# Side-chain swaps in a nanobody against a DUF6197 family protein

The target was a DUF6197 family protein from Streptomyces violascens.

Target sequence: MPRVRYSPESALITRDPIAILQWAACHIEEVGLHQGREVFAGAGRTVTLACSPRGAIDVAAGDGRRSGDRYYDTDAIRRGRARALRIFAEHLAGHPLEGGDPRDAEDLHCGVIDQWSNAPGRTAAEAAQALRTAADPTEPIF

Starting nanobody, numbered sequentially along the chain: QVQLQESGGGLVQAGGSLRLSCAASGNTSGLYMMGWYRQAPGKEREFVAAISRGGYPIYADSVKGRFTISRDNAKNTVYLQMNSLKPEDTAVYYCASAYGDYWGQGTQVTVSS

Structure prediction before any mutation:
């Protein structure tokens, strides 16, 4: 049975996508950057696996995949995650990213992020710095 | 196995300050993100602040500018300096490790108006 009792792994850094991006940067520095088709490197406890920046945002937003458990998928988690993904993707692109249908917008944002993170030679330090720059209150938010 | 022990809570008037401490003992090598959460009566536990092994702080919007989190890795201790306290800050404050099952027992902070 999942042990969901307001732990930091399940705690929602709710409604604040900036805190989510800051947390994701810390996470990727600790676990390392994973490149390729998969968001997380291998199997086991998701929070211990090297991951892409999209994966780090998932973990920071409270969407941890402890043994494939999706217990934490609430509206607040989804909104915080979606806003963090958009802010990061638009930061990487350098301009607004228009998805007319909100259901398509997440795929667009994730695609921009994944393309950037999969560039040959991308490092965990670069990914963490990009996440922190996107979280800087002096940066444009489109 | 890790044990977390909070201290520093108490009763304080609005506008006052308190400093909370969280001492970690046991096998602390896996404690890279440490944080503070709080729970007021009848409310859900909420995030307050967290700090990475490298000292990077993260704050809930409601405490930015008033609270400062820090850590001393040599002492395995995390601190929460709480300034400009408001009655809304009244809660039990819990220290926790990110991504682990380690929680302290909590320390009461009561801010009188």
């Amino acid at each position: 049975m999942p042990r969901v009792r307001y732990s930091p792994e399940s705690a929602l850094i709710t409604r604040d996508p900036i805190a989510i991006l800051q947390w994701a940067a810390c996470h990727i520095e600790e676990v390392g950057l994973h490149q390729g088709r998969e968001v997380f490197a291998g199997a086991g406890r998701t929070v211990t696996l090297a991951c892409s920046p999209r994966g780090a945002i998932d973990v920071a937003a409270g969407d941890g995949r402890r043994s494939g458990d999706r217990y934490y998928d609430t509206d607040a988690i989804r909104r915080g995650r979606a806003r963090a993904l958009r802010i990061f993707a638009e930061h990487l692109a350098g301009h607004p990213l228009e998805g007319g249908d909100p259901r398509d917008a997440e795929d667009l944002h994730c695609g921009v992020i994944d393309q950037w993170s999969n560039a040959p030679g991308r490092t965990a330090a670069e990914a963490a710095q990009a996440l922190r720059t996107a979280a800087d209150p002096t940066e444009p938010i489109f | 196995q890790v044990q977390l022990q909070e201290s520093g809570g108490g009763l304080v008037q609005a506008g006052g300050s308190l400093r909370l401490s969280c001492a970690a003992s046991g096998n602390t090598s896996g404690l890279y993100m440490m944080g503070w959460y709080r729970q007021a009566p009848g409310k859900e536990r909420e995030f307050v602040a967290a700090i990475s092994r490298g000292g990077y702080p993260i704050y809930a919007d409601s405490v930015k500018g008033r609270f400062t989190i820090s850590r001393d890795n040599a002492k395995n201790t995390v601190y929460l300096q709480m300034n400009s306290l408001k009655p809304e800050d009244t809660a039990v404050y819990y220290c926790a490790s990110a991504y682990g099952d380690y929680w302290g027992q909590g320390t009461q902070v009561t801010v009188s108006s």

Every structure and outcome here reflects a computed view of the interface, and none was measured in a lab.

## Tyrosine in place of Ser52, asparagine in place of Arg53

The first candidate put tyrosine in place of Ser52 and asparagine in place of Arg53 in the binder's CDR2, and was predicted to weaken binding greatly. In the starting design, which served as the baseline, Ser52 sat against target Cys26 and Arg53 formed a salt bridge with target Glu30. The candidate had no reliable placement on the target. Crowding by the ring and loss of the positive charge were both plausible causes.

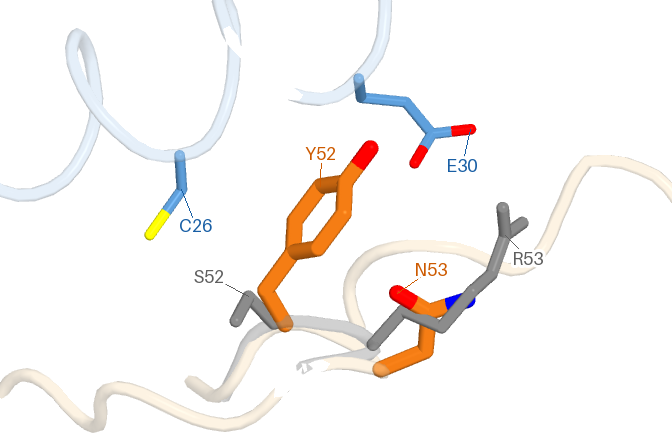
Tyrosine in place of Ser52 and asparagine in place of Arg53, overlaid on the baseline pose near target Cys26 and Glu30, with old side chains gray, new ones orange and target residues blue. Each close-up shows one of several predicted models, with close polar atoms joined by dashes; the discussion ignores those that don't recur across predictions.

## Threonine in place of Tyr56

Threonine in place of Tyr56, also in CDR2, was predicted to weaken binding sharply. The tyrosine had lain against target Gln22, Cys26 and Arg132, and no dependable complex emerged after the swap. A short, branched side chain may have covered that surface poorly in this version of the binder.

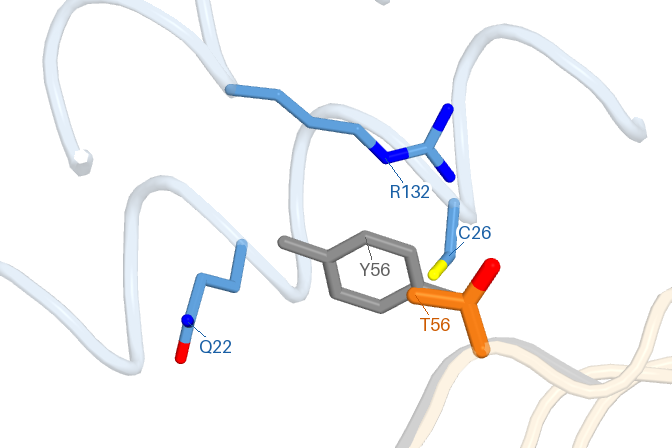
Threonine in place of Tyr56, superimposed on the baseline pose beside target Gln22, Cys26 and Arg132.

## Tryptophan in place of Tyr32, glutamate in place of Arg53

With tryptophan in place of Tyr32 in CDR1 and glutamate in place of Arg53, predicted binding weakened. The tryptophan rested on target His27 and Glu30 but lacked the tyrosine's hydrogen bond to that histidine. Glu53 brought a negative charge close to target Glu30, probably turning an attraction into a repulsion. The binder's framework residues Arg45 and Trp103 also lost contact with target Tyr6. Either swap could have contributed.

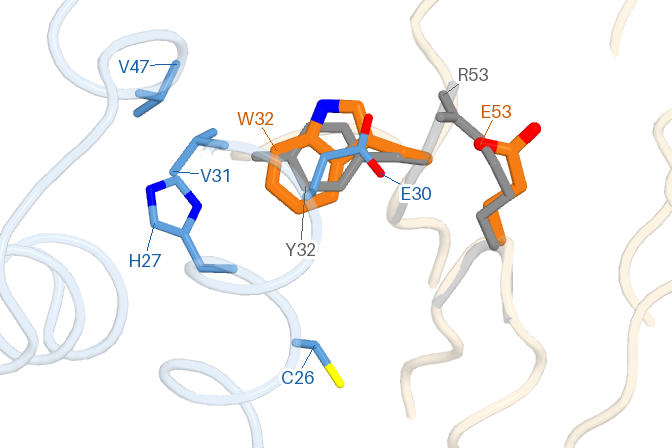
Tryptophan in place of Tyr32 and glutamate in place of Arg53, with target Cys26, His27, Glu30, Val31 and Val47.

## Phenylalanine in place of Tyr32 and Tyr99

Putting phenylalanine in place of both Tyr32 and Tyr99 was predicted to weaken binding. Phe32 still touched target Glu30 but could not hydrogen-bond to target His27. In CDR3, Tyr99 had hydrogen-bonded to target Trp23 and His27 while nestling against both, along with Val47 and Val59. Phe99 kept the packing with the histidine and valines and reached target Ile13, but lost the hydrogen bonds and the Trp23 contact. This suggested that at least one of the hydroxyl groups was useful.

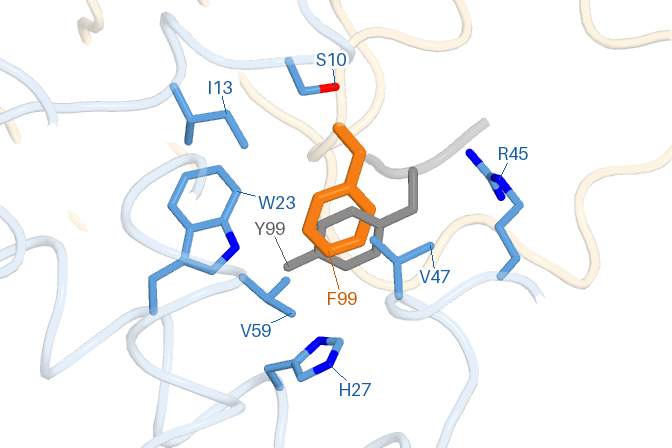
Phenylalanine in place of Tyr99, among target residues including Ile13, Trp23, His27, Val47 and Val59.

## Glutamate in place of Tyr56

Glutamate in place of Tyr56 was predicted to weaken binding by a large margin. The swap removed the ring that had met target Gln22, Cys26 and Arg132. Although glutamate can pair with arginine, the candidate yielded no trustworthy pose, so the nearby positive charge apparently did not compensate.

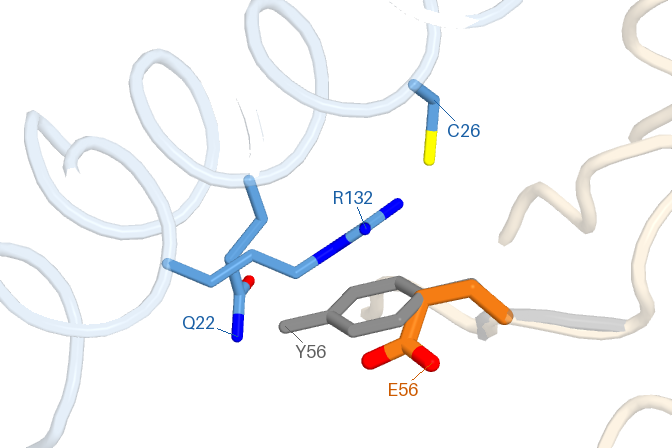
Glutamate in place of Tyr56, laid over the baseline pose near target Gln22, Cys26 and Arg132.

## Leucine in place of Arg53, serine in place of Tyr99

This candidate combined leucine in place of Arg53 with serine in place of Tyr99, and modelled binding weakened severely. Leucine could not reproduce the salt bridge to target Glu30, and serine was presumably too short to span target Trp23, His27, Val47 and Val59. The binder's position became uncertain, and the two effects could not be separated.

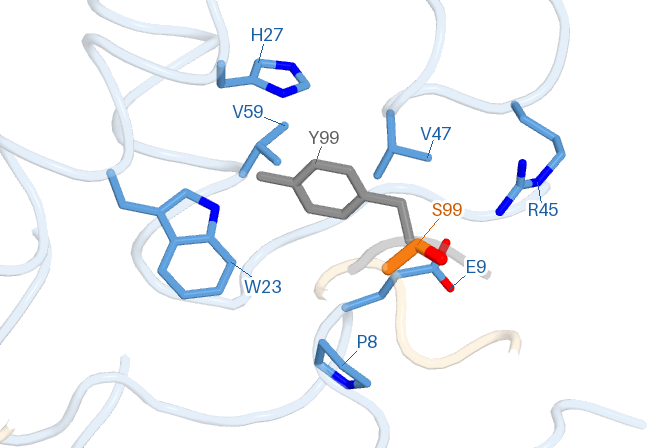
Serine in place of Tyr99, overlaid on the baseline pose with target residues including Trp23, His27, Val47 and Val59.

## Glycine in place of Tyr99

On its own, glycine in place of Tyr99 was predicted to weaken binding greatly. No side chain remained to hydrogen-bond with target Trp23 and His27 or to meet the neighbouring valines, and no convincing complex formed. The result pointed to Tyr99 as an anchor, though glycine may also have loosened the loop.

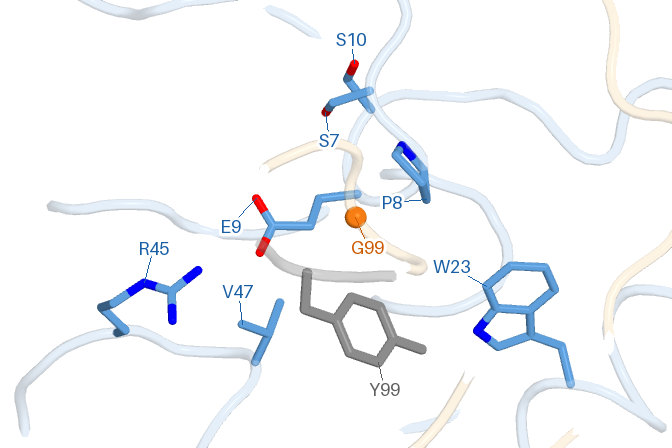
Glycine in place of Tyr99, set onto the baseline pose near target residues including Trp23, Arg45 and Val47.

## Tryptophan in place of Arg53

Tryptophan in place of Arg53 weakened predicted binding drastically. A bulky neutral ring replaced the charged partner of target Glu30, and the binder could no longer be placed with confidence. Lost charge, poor fit or both could have been responsible. The starting design remained the baseline.

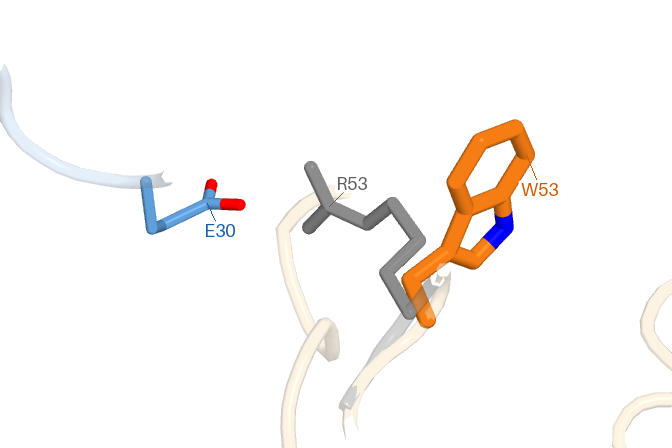
Tryptophan in place of Arg53, superimposed on the baseline pose beside target Glu30.

## Arginine in place of Tyr32

Arginine in place of Tyr32 was predicted to strengthen binding, and this candidate became the baseline. Arg32 lay against target Glu30 and gave up the tyrosine's hydrogen bond to target His27. Binder Arg53 lost its salt bridge to Glu30, while binder Arg45 and Trp103 came away from target Tyr6. Extra positive charge near the glutamate may have helped, but the contact changes were losses and did not explain the gain.

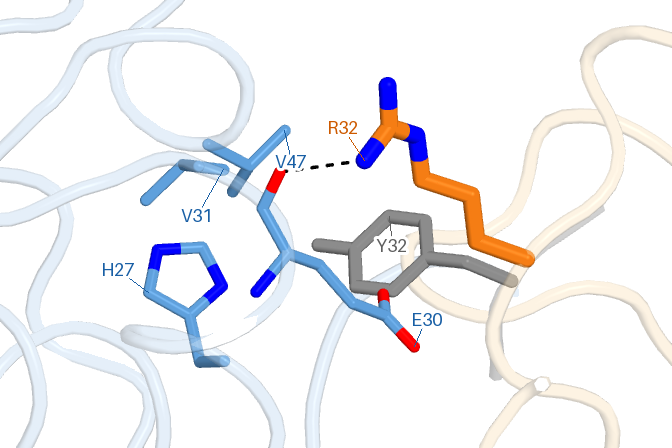
Arginine in place of Tyr32, with target His27, Glu30, Val31 and Val47.

## Alanine in place of Ser52

On the Arg32 baseline, alanine in place of Ser52 was predicted to weaken binding sharply. Alanine touched target Cys26 just as serine had, but the binder shifted and Tyr99 lost a backbone hydrogen bond to target Arg45. The serine hydroxyl may have helped hold CDR2 in shape, although its target contact gave no sign of such a role.

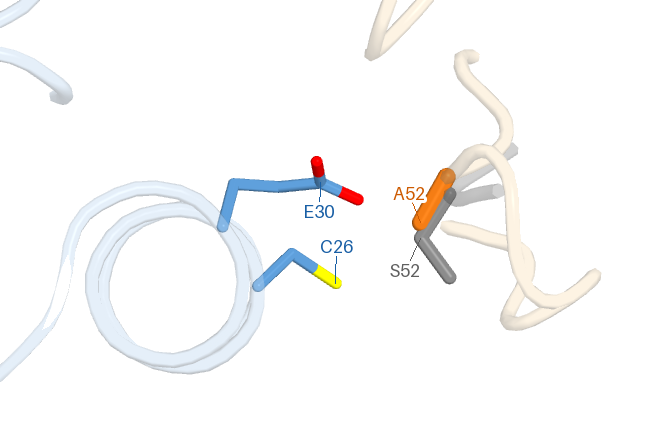
Alanine in place of Ser52, near target Cys26 and Glu30.

## Serine in place of Tyr56, aspartate in place of Gly100

Together, serine in place of Tyr56 and aspartate in place of Gly100 were predicted to strengthen binding, so both joined Arg32 in the baseline. Tyr56 had been resting on target Cys26 and Arg132, whereas serine only grazed those residues and Glu29. In CDR3, Gly100 had merely brushed target Ser10, but Asp100 formed a salt bridge with target Arg45, taking over from binder Asp101.

The pose also moved. Binder Arg53 regained its salt bridge with target Glu30, and binder Asp61 no longer sat close to the similarly charged target Asp16. Better charge pairing plausibly outweighed the reduced packing, though neither swap was tested alone.

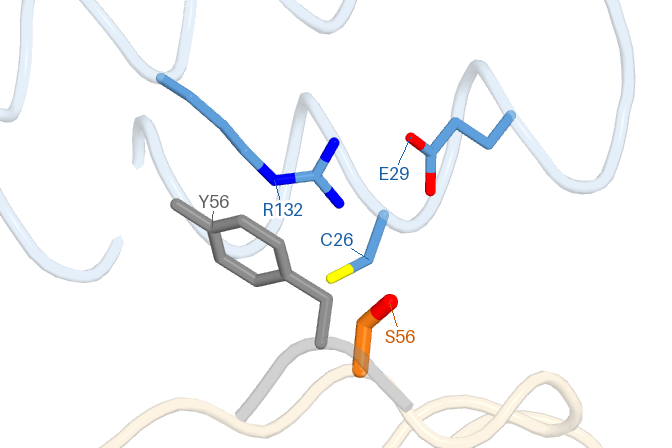
Serine in place of Tyr56, with target Cys26, Glu29 and Arg132.

## Serine in place of Arg32, threonine in place of Ile58

Serine in place of Arg32, paired with threonine in place of Ile58, was predicted to weaken binding severely. In the new baseline, Arg32 made a salt bridge with target Glu30, and Ile58 in CDR2 covered target Ala19, Gln22, Trp23 and Cys26 along a helix. The candidate had no reliable pose. Removing the charge, making the helix contact more polar, or both could have accounted for this.

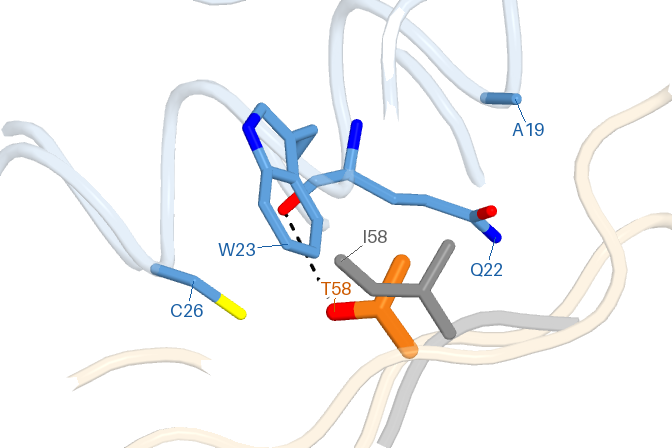
Threonine in place of Ile58, beside target Ala19, Gln22, Trp23 and Cys26.

## Valine in place of Ile58

Valine in place of Ile58 left predicted binding about the same, and the baseline kept isoleucine. Valine still met target Ala19, Gln22 and Trp23, although both it and binder Ser52 fell short of target Cys26. Meanwhile, binder Arg32 reached target Thr48, and binder Ser56 hydrogen-bonded to target Glu29. A slightly smaller hydrophobic residue seemed acceptable, perhaps because the gains offset the losses.

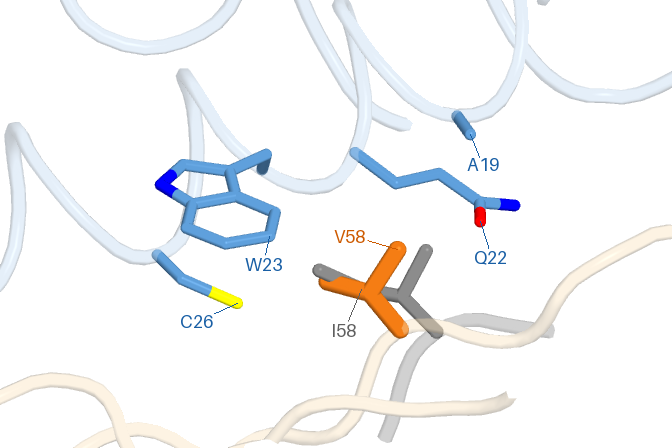
Valine in place of Ile58, with target Ala19, Gln22, Trp23 and Cys26.

## Phenylalanine in place of Ser29, glycine in place of Ala98

With phenylalanine in place of Ser29 and glycine in place of Ala98, binding was predicted to weaken greatly. Position 29 in CDR1 had no consistent target contact before or after. In CDR3, Ala98 had pressed against target Trp23, while glycine instead made a backbone hydrogen bond to target Arg65. Losing the methyl group may have cost packing and rigidity, but an indirect effect of Phe29 could not be excluded.

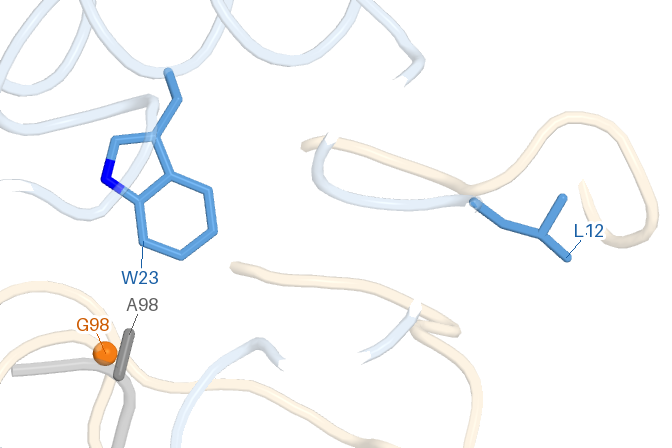
Glycine in place of Ala98, near target Leu12 and Trp23.

## Phenylalanine in place of Arg32, tyrosine in place of Ser56

Phenylalanine in place of Arg32 and tyrosine in place of Ser56 made little difference to predicted binding, so neither was kept. Phe32 touched target Glu30 without a salt bridge, and Tyr56 again lay on target Cys26 and Arg132. The binder shifted, bringing its Asp61 back near target Asp16 and taking its Ile58 off Cys26. The restored aromatic packing may have balanced the poorer charge pairing.

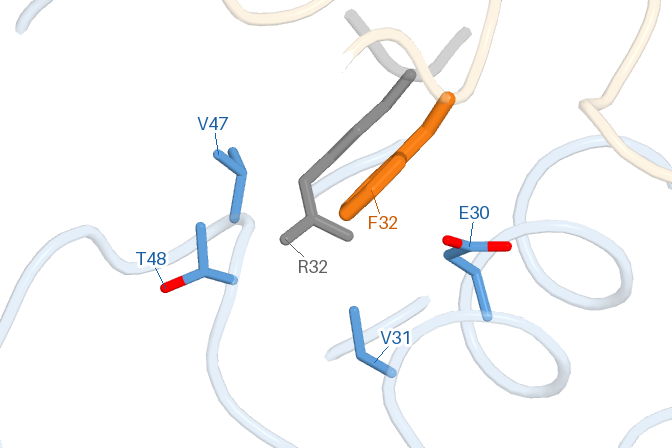
Phenylalanine in place of Arg32, with target Glu30, Val31, Val47 and Thr48.

## Valine in place of Arg53, tyrosine in place of Ser97

Valine in place of Arg53, combined with tyrosine in place of Ser97, was predicted to weaken binding sharply. The pose changed, and Val53 made a backbone hydrogen bond to target Glu30 where arginine had made a salt bridge. Neither residue at CDR3 position 97 touched the target consistently. The lost charge was a likely contributor, but the larger Tyr97 could also have disturbed its loop.

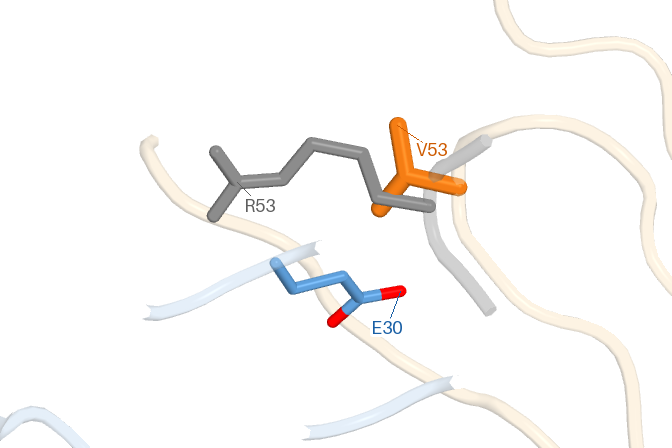
Valine in place of Arg53, beside target Glu30.

## The resulting design and the target's preferences

The best design overall carried arginine in place of Tyr32, serine in place of Tyr56 and aspartate in place of Gly100. It was predicted to bind more strongly than the starting nanobody, with moderate confidence in the modelled interface.

Final sequence: QVQLQESGGGLVQAGGSLRLSCAASGNTSGLRMMGWYRQAPGKEREFVAAISRGGSPIYADSVKGRFTISRDNAKNTVYLQMNSLKPEDTAVYYCASAYDDYWGQGTQVTVSS

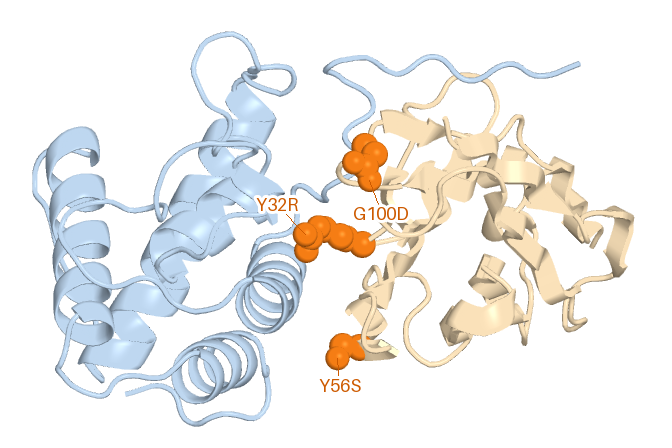
The whole final complex, with the target pale blue, the binder pale orange and the side chains that differ from the start as orange spheres.

The predictions favored close packing around the target helix bearing Trp23, Cys26 and His27. Binder Tyr99 supplied both a ring and hydrogen bonds there, while position 58 suited a hydrophobic isoleucine or valine, and position 52 did best as serine. Binder Met33, Phe47, Ala50 and Ala98 completed that patch. Framework Tyr37 met target Ala11, Tyr94 met target Val4, and Trp103 met target Val4 and Tyr6, though these positions were never varied.

Around this core, the predictions favored complementary charges: arginines at binder positions 32 and 53 facing target Glu30, and aspartate at 100 facing target Arg45. Positions 32 and 56 depended on context, since Phe32 with Tyr56 did about as well as Arg32 with Ser56, and that serine was only seen alongside Asp100.

The predictions argued against shrinking Tyr99, replacing Ser52 or Arg53, and putting threonine or glutamate at position 56. Threonine at 58, glycine at 98 and large rings at 29 or 97 also looked risky, although each was tried only alongside another swap.